Biochemist: What is the target, and what does the starting binder look like?

Structural biologist: It is an MPN domain-containing protein from Kouleothrix, possibly just one domain of it. Every structure and every binding outcome we discuss is a computer prediction, not a measurement.

The target's sequence: MILLENTRLYATHPEVIARALQRWFLRIDPLERDQEHGFVLILDVRNRVKVVDVISIGILNASILHPREVYRRAITLGAASIVIAHNHPSNDCTPSDEDCQITNLLVEAGRVVGIELLDHIIFSRKEFYSFREQHHI

The starting minibinder, 64 residues long: SVEIMLFKGNVVWFVTDEDGNEYMYVYNLKTGEFFYFDDKKGRFLPLSLDDPEAKRLLRLYAAQ

Computed backbone of the complex, before any changes:
Amino acid sequence: MILLENTRLYATHPEVIARALQRWFLRIDPLERDQEHGFVLILDVRNRVKVVDVISIGILNASILHPREVYRRAITLGAASIVIAHNHPSNDCTPSDEDCQITNLLVEAGRVVGIELLDHIIFSRKEFYSFREQHHI
Amino acid sequence: SVEIMLFKGNVVWFVTDEDGNEYMYVYNLKTGEFFYFDDKKGRFLPLSLDDPEAKRLLRLYAAQ
């Protein structure tokens, strides 16, 4: 589901992306906020966010964030690069082991496909975690 | 089913077989390197051009 198009959002720093997603998340139904949402951000060559695509609501798992699904969308939407994101309803942005595994899968696949994964951002209501900022990718 | 995309000098196949298993392949048109995604290792691995699936996928691309 495409959430946003033609944004003026640039992926210059992880905080910029996290704050934009946090602002959007405050506008959705409060009952939906208790579910994990998975996002693929489609970037142009200048790191402008062209599209924010919601790829999962509810159960976020490796099948939905698998490189096949992520890069199919990214190619279809003409990505130069991507950022992936998801929320933690618990307000603890610490990556799970699965979050780390998914991130590594996407980094390696992106090198071959030719679409760089610039970051994986985990956000909550007030906090965020960036894999790139923490030097995990 | 077989979905074929051309992207940045790569041919990319997304394959779903009759049992619903999903596969992904990449052929680099500049280097001639062929790859398949190995779910267990979590990365693309080389695929020989002599492999029957590699030959089949290249024929499908050529028929586009």

Biochemist: Where on the target does it sit?

Structural biologist: Mostly on helical surface. One patch, H66 to I75, mixes positive R68 and R72 with greasy P67 and I75. Another, L105 to V113, offers L105, A109, V112 and V113, with acidic E108 among them. The loop at G114 and I115 and nearby A80 complete the site. The binder covers it with five strands and their loops.

Biochemist: The first candidate carries Y23F and G42A. On strand 3, Y23 only grazes the target's R68; on strand 5, G42 grazes L105. Does the binder bind the target better with this pair?

Structural biologist: No, about the same is the prediction, so the template stays. F23 still grazes R68, while A42 now packs against L105. The added methyl probably explains that contact, but it brings no predicted gain.

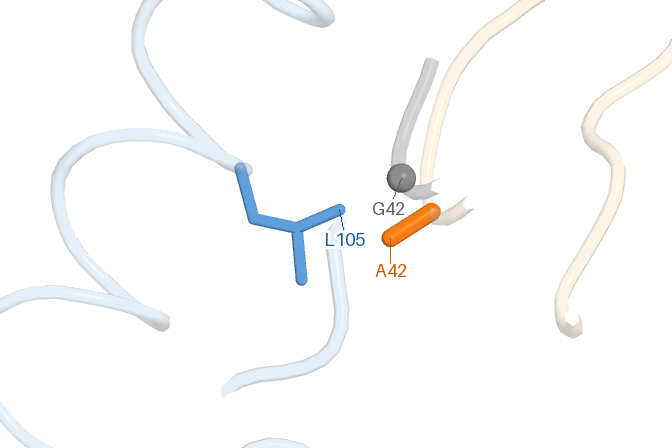
Close-up of G42A beside the target's L105, with the old side chain in gray, the new one in orange and the target in blue. These views use one predicted model apiece and draw its polar contacts as dashes; the text follows the consensus of the predictions, so the two can differ.

Biochemist: Assume E3D and D39H were introduced. E3, on strand 1, forms a salt bridge with the target's R72; D39, in a loop, bridges R68 and hydrogen-bonds to H66. Is binding predicted to drop?

Structural biologist: Yes, predicted to drop, and by a lot; the template is kept. D3 merely grazes R72. H39 stays with H66 but loses the salt bridge to R68. Probably the weakened charge pairing hurts, though the two mutations can't be separated.

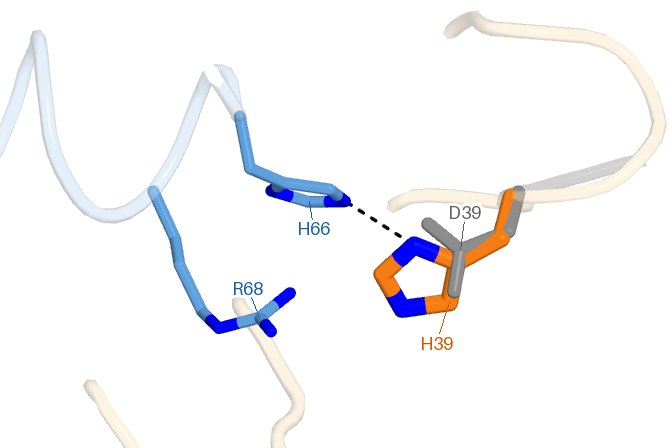
Close-up of D39H with the target's H66 and R68.

Biochemist: True or false: F14L plus E22D would boost the binder's affinity for the target. F14, on strand 2, packs on the target's R68, R72 and I75; E22, on strand 3, bridges R68 but sits near the like-charged E69.

Structural biologist: False; predicted affinity goes down, far down, and the template is unchanged. L14 loses I75. D22 keeps its salt bridge to R68, but D39 loses its own. A likely factor is that leucine is smaller than phenylalanine and has no aromatic ring.

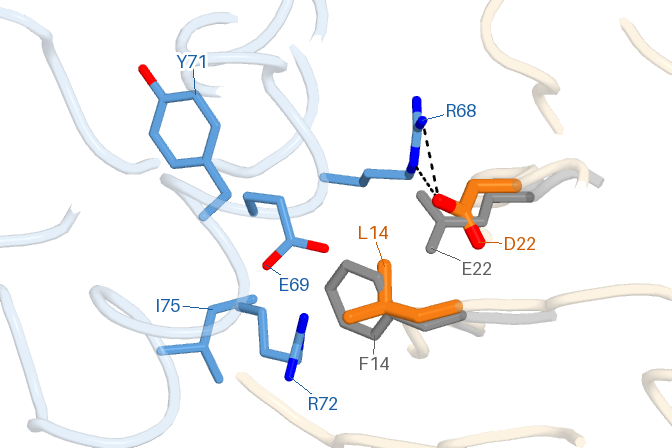
Close-up of F14L and E22D with the target's R68, E69, Y71, R72 and I75.

Biochemist: Next, E22Q, V26L and F44Y. E22 pairs with the target's R68, V26 on strand 3 packs on V112, and F44 on strand 5 packs on A109, V112 and V113. Can you tell me whether binding gets worse or better?

Structural biologist: Worse, most likely, and by a large margin in the predictions, so the template remains. The model finds no reliable placement for this binder, which leaves no new contacts to read. One plausible contributor is glutamine's lack of the negative charge that faces R68.

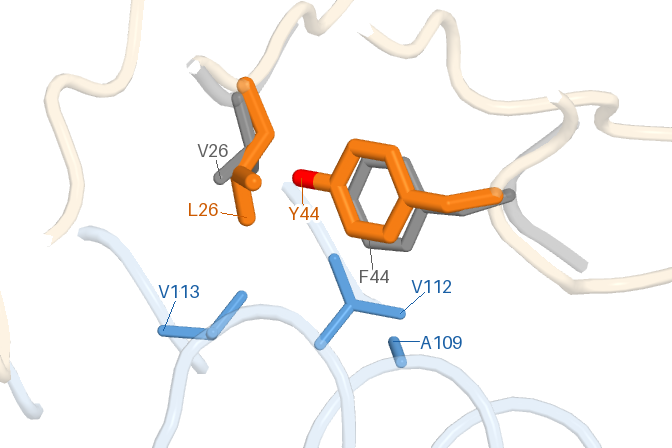
F44Y and V26L laid onto the earlier design's pose, near the target's A109, V112 and V113.

Biochemist: True or false: the variant with F37A and D39N would outperform the running best. F37, on strand 4, packs on the target's H66 and P67; D39 holds H66 and R68.

Structural biologist: False, it is predicted to underperform, plainly. The template stands. A37 has no steady contact, and N39 keeps H66 and touches L105 but no longer bridges R68. Losing a large hydrophobic side chain and a charge together is the probable reason.

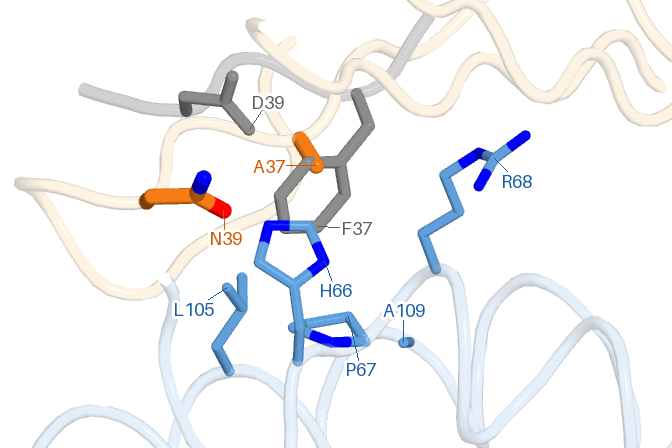
Close-up of D39N and F37A with the target's H66, P67, R68, L105 and A109.

Biochemist: Could F35D with D39L give the binder a tighter hold? F35, on strand 4, packs on the target's V112, and D39 is the residue that bridges R68.

Structural biologist: No, a much looser hold is predicted, and the template is retained. Neither new residue keeps a steady contact with the target. The polarity is probably wrong at both places: a charge where V112 wants grease, and grease where R68 wants a charge.

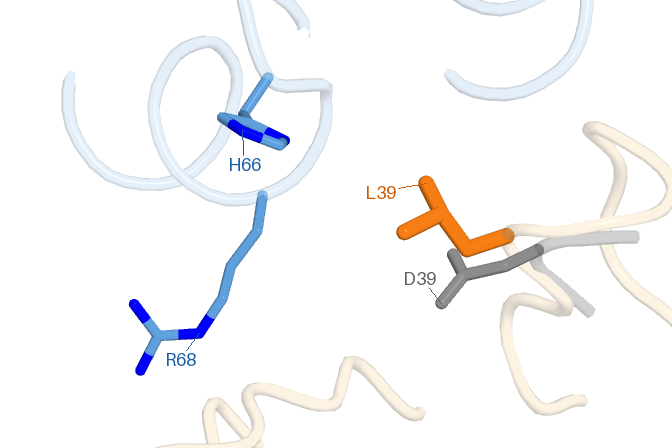
Close-up of D39L with the target's H66 and R68.

Biochemist: Now E22D and F37D. E22 bridges the target's R68, and F37 packs on H66 and P67. Does the binder bind better with them?

Structural biologist: No, far worse, by prediction; we keep the template. D22 still packs on R68 but without the salt bridge, and D37 just brushes H66. Aspartate is small and charged, so it probably can't replace F37's hydrophobic cover.

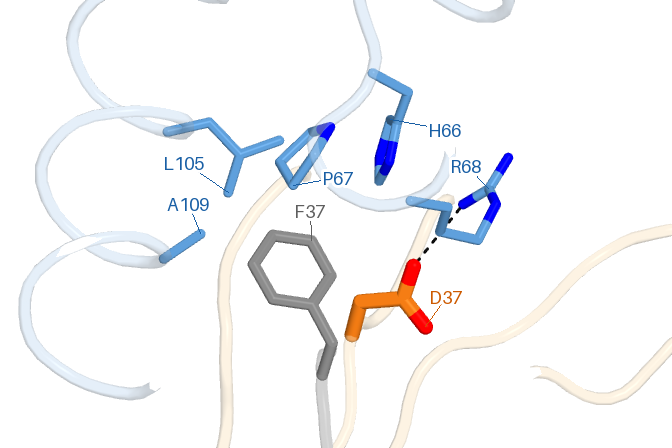
Close-up of F37D with the target's H66, P67, R68, L105 and A109.

Biochemist: Assume K8Q, F35Y and F44Y were introduced. K8, in a loop, hydrogen-bonds to the target's backbone at A80 and G114; F35 packs on V112, and F44 on A109, V112 and V113. Is binding predicted to drop?

Structural biologist: Yes, a large drop is predicted, and the template holds. The modelled binder doesn't settle dependably on the site. Both tyrosines add a polar hydroxyl near hydrophobic residues, which may contribute, but no single mutation can be blamed.

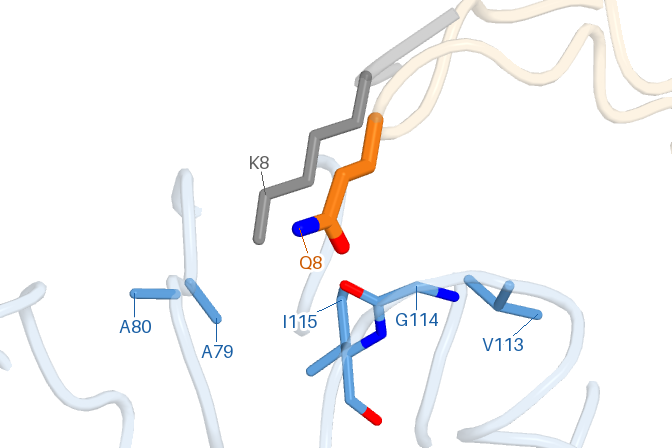
K8Q laid onto the earlier design's pose, near the target's A79, A80, V113, G114 and I115.

Biochemist: True or false: E22D, Y23R and F44Y together would boost affinity. E22 pairs with the target's R68, Y23 grazes that same arginine, and F44 packs on A109, V112 and V113.

Structural biologist: False; predicted affinity falls steeply, so the template is not replaced. Again there is no trustworthy docked position. R23 would bring a positive charge towards R68, a plausible source of repulsion.

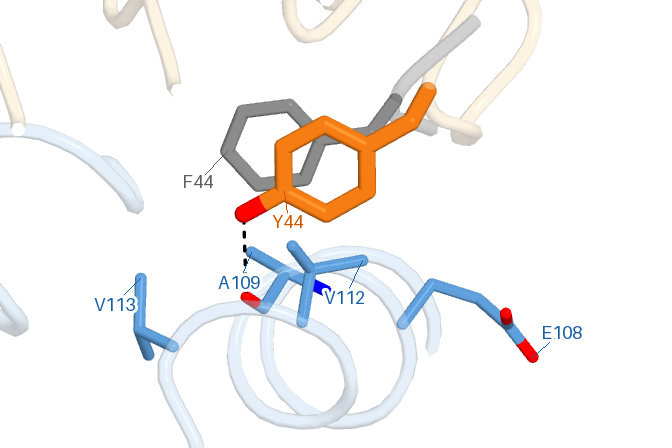
Close-up of F44Y with the target's E108, A109, V112 and V113.

Biochemist: The next candidate has F7R, K8V and E22R. F7, on strand 1, packs on the target's I75 and I115, K8 reaches the backbone of A80 and G114, and E22 bridges R68. Does binding get worse or better?

Structural biologist: Worse, most likely, and far worse as modelled; the template carries on. The predicted placement is too uncertain to assign contacts. R22 would set positive against positive at R68, and that probably contributes.

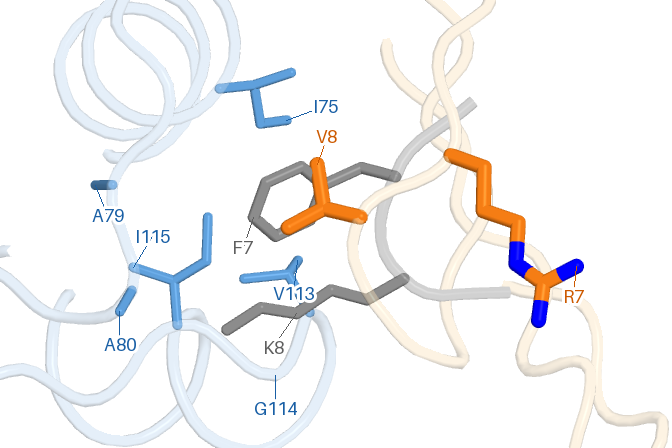
Close-up of K8V and F7R with the target's I75, A79, A80, V113, G114 and I115.

Biochemist: True or false: a variant with M5R and K41E would outperform the running best. M5, on strand 1, packs on the target's I75; K41, in a loop, has no steady contact.

Structural biologist: True, it is predicted to outperform it, so both mutations enter the template. R5 still packs on I75, and E41 still lacks a steady contact. These contacts don't explain the gain, and the two changes aren't separated.

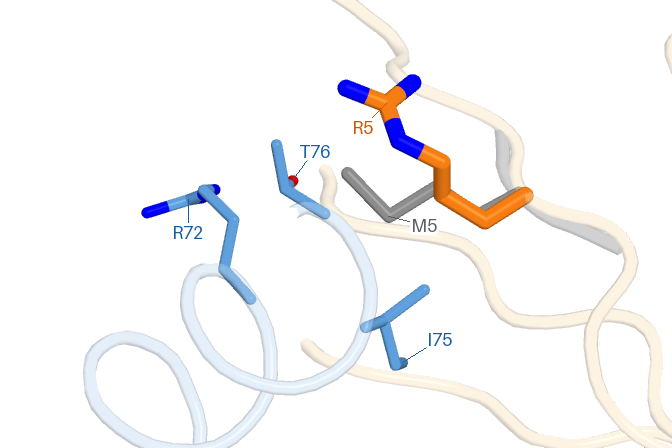
Close-up of M5R with the target's R72, I75 and T76.

Biochemist: On that updated template, could E3M, K8V and F14E give a tighter hold? E3 bridges the target's R72, K8 hydrogen-bonds to the backbone of A80 and G114, and F14 packs on R68, R72 and I75.

Structural biologist: No, a far looser hold is predicted, and the template with R5 and E41 stays. M3 and V8 make no steady contact, and E14 keeps only R72. Methionine can't form E3's salt bridge and valine can't form K8's hydrogen bonds, so lost polar contacts are a likely part of it.

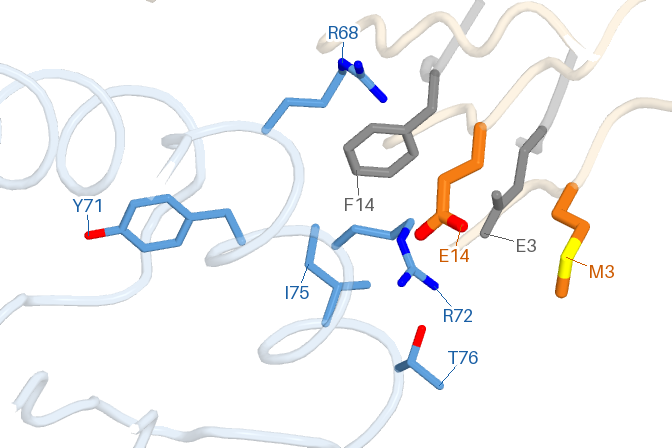
Close-up of F14E and E3M with the target's R68, Y71, R72, I75 and T76.

Biochemist: Then F14L and M24K. F14 packs on the target's R68, R72 and I75, and M24, on strand 3, packs on R68. Does the binder bind better?

Structural biologist: No, much worse, the predictions say; the template is untouched. No dependable pose emerges. K24 would place a second positive charge near R68, which probably works against binding.

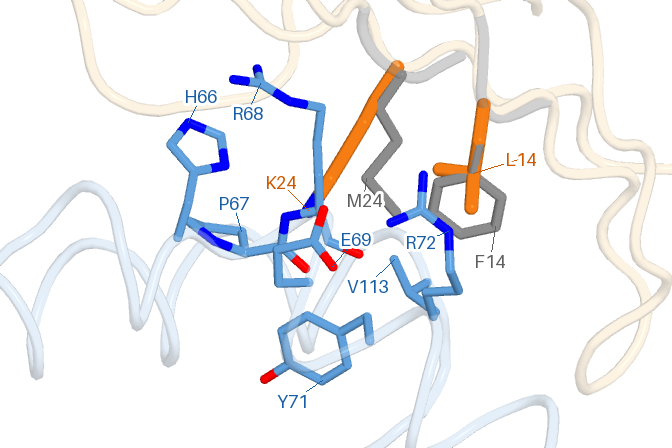
F14L and M24K laid onto the earlier design's pose, near the target's H66, P67, R68, E69, Y71, R72 and V113.

Biochemist: Assume F35M and F44K were introduced. F35 packs on the target's V112; F44 packs on A109, V112 and V113. Is binding predicted to drop?

Structural biologist: Yes, sharply, and the template remains in place. M35 still packs on V112, but K44 only skims L105, E108 and V112. A charged lysine is probably a poor substitute for an aromatic ring among these mostly hydrophobic residues.

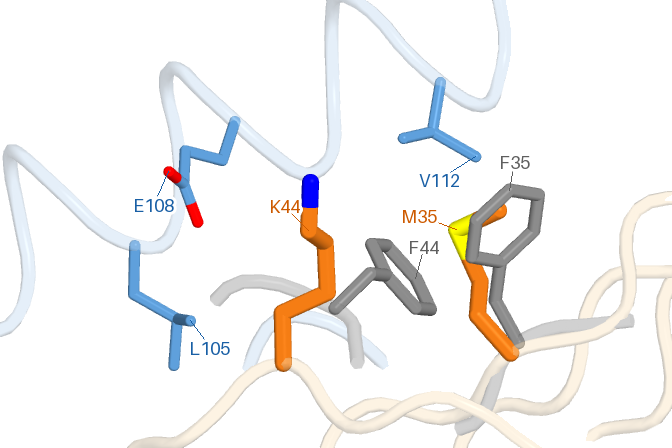
F44K and F35M with the target's L105, E108 and V112, the old binder laid onto the new pose.

Biochemist: True or false: F7M, E22W and V26M would boost affinity. F7 packs on the target's I75 and I115, V26 on V112, and E22 both bridges R68 and hydrogen-bonds to it through its own backbone.

Structural biologist: False; affinity is predicted to go down by a wide margin, and the template persists. The model can't place the binder with confidence. Tryptophan has no charge to pair with R68, a probable cost, though three changes came at once.

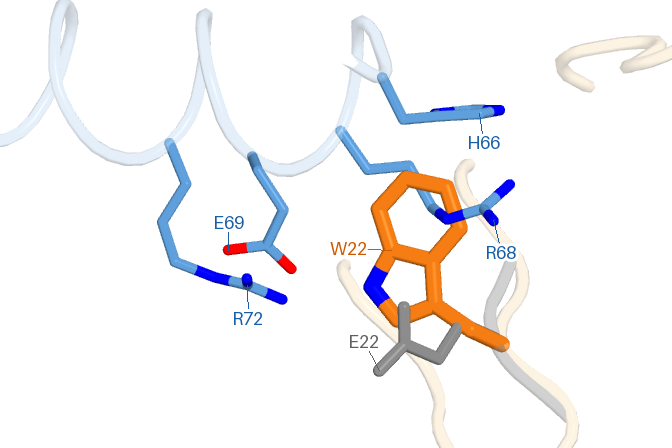
E22W laid onto the earlier design's pose, near the target's H66, R68, E69 and R72.

Biochemist: The next set is Y23H, F37M and D50E. Y23 grazes the target's R68, F37 packs on H66 and P67, and D50, in a loop, has no steady contact. Better or worse?

Structural biologist: Better, most likely, so all three join the template. M37 packs on H66 and P67 and adds R68; H23 still grazes R68, and E50 touches nothing steadily. Methionine is hydrophobic and flexible, which may suit this patch, but the gain can't be assigned to it alone. Elsewhere, R5 shifts from I75 to T76.

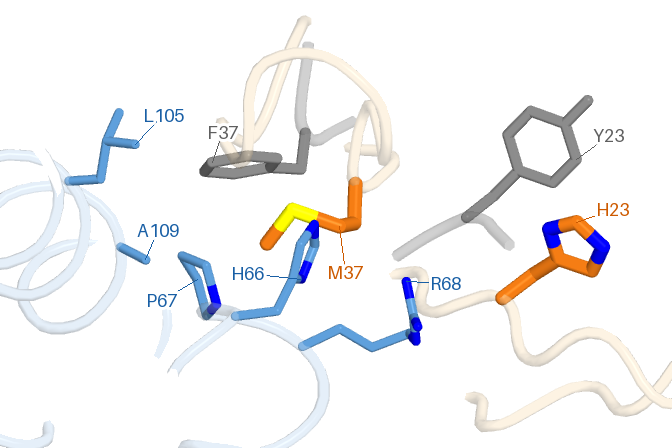
Close-up of F37M and Y23H with the target's H66, P67, R68, L105 and A109.

Biochemist: True or false: adding F35L, E41R and F44L would outperform this newer template. F35 packs on the target's V112, E41 grazes L105, and F44 packs on A109, V112 and V113.

Structural biologist: False, it is predicted to underperform, plainly, and the template is kept. L35 holds V112, and L44 holds A109 and V112 while gaining E108, but it loses V113. R41 has no steady contact. Leucine is hydrophobic but smaller than phenylalanine, so poorer filling is a reasonable guess.

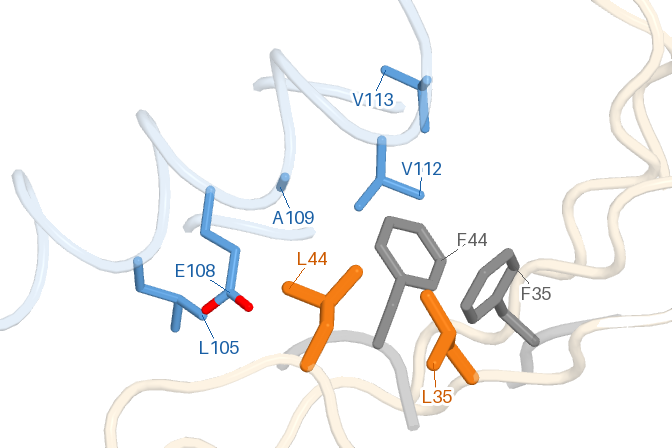
Close-up of F44L and F35L with the target's L105, E108, A109, V112 and V113.

Biochemist: Could F14H, F35Y and M37E give a tighter hold? F14 now packs on the target's R72 and I75, F35 on V112, and M37 on H66, P67 and R68.

Structural biologist: No, a far looser hold is predicted, and the template doesn't move. The model offers no firm binding position. All three replacements are more polar than the residues they replace, which probably weakens the hydrophobic contacts.

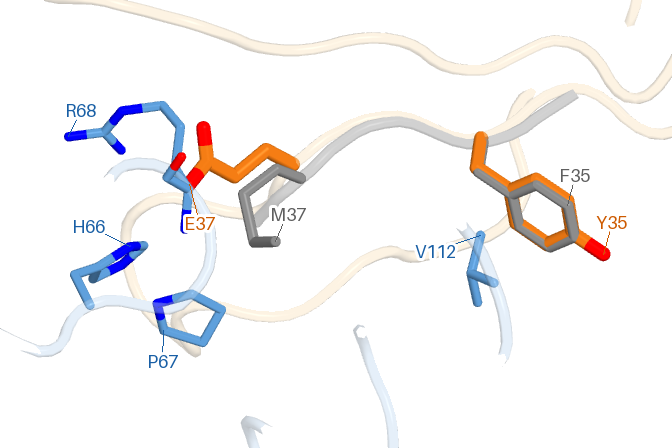
M37E and F35Y laid onto the earlier design's pose, near the target's H66, P67, R68 and V112.

Biochemist: Consider R5K, E22D and K40A. R5 packs on the target's T76, E22 packs on R68, and K40, in a loop, has no steady contact. Does the binder bind better?

Structural biologist: No, about the same, according to the prediction, so the template stays. K5 only grazes I75 and T76, D22 still packs on R68 near E69, and A40 touches nothing steadily. Both R5K and E22D preserve charge, which may be why the set is tolerated.

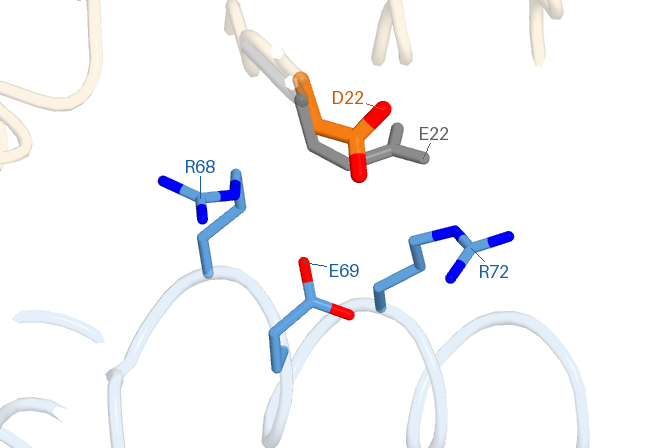
Close-up of E22D with the target's R68, E69 and R72.

Biochemist: Which design is best overall, then?

Structural biologist: The template that came out of the Y23H, F37M and D50E candidate. It also carries M5R and K41E, and it is predicted to bind far better than the start.

The best design's sequence: SVEIRLFKGNVVWFVTDEDGNEHMYVYNLKTGEFFYMDDKEGRFLPLSLEDPEAKRLLRLYAAQ

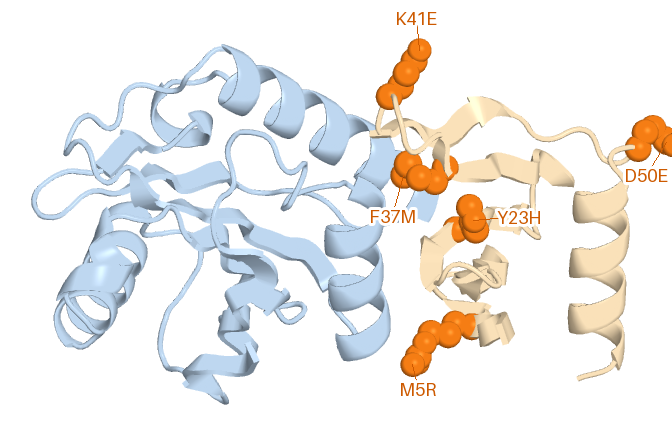
The whole final complex, with the target in pale blue, the binder in pale orange and the side chains that differ from the start as orange spheres.

Biochemist: So what does this target want from a binder?

Structural biologist: The predictions favor hydrophobic side chains over the greasy patches. Keep phenylalanine at 35 and 44, facing the target's V112 and its neighbors: tyrosine, leucine and charged replacements all came in losing sets. F14, against R72 and I75, and F7, against I75 and I115, also look worth keeping. Position 37 needs a hydrophobic side chain that covers H66 and P67; methionine appears in the best design, while alanine and acids appear in losing sets.

Biochemist: And the polar positions?

Structural biologist: Keep acids facing the target's arginines: D39 for R68 and E3 for R72. An acid also suits position 22, near R68; aspartate there sits in one tied set but three losing ones, so glutamate is the safer choice. Keep K8 for the backbone of A80 and G114. R43, never varied here, pairs with E108 in the final model. Avoid adding positive charge beside R68, or polar groups against V112.

Biochemist: How firm is that?

Structural biologist: Every candidate combined mutations, so these are patterns across sets, not proven effects of single residues. The gain with M5R and K41E has no clear contact-based explanation, and whether any of these designs really binds is unknown.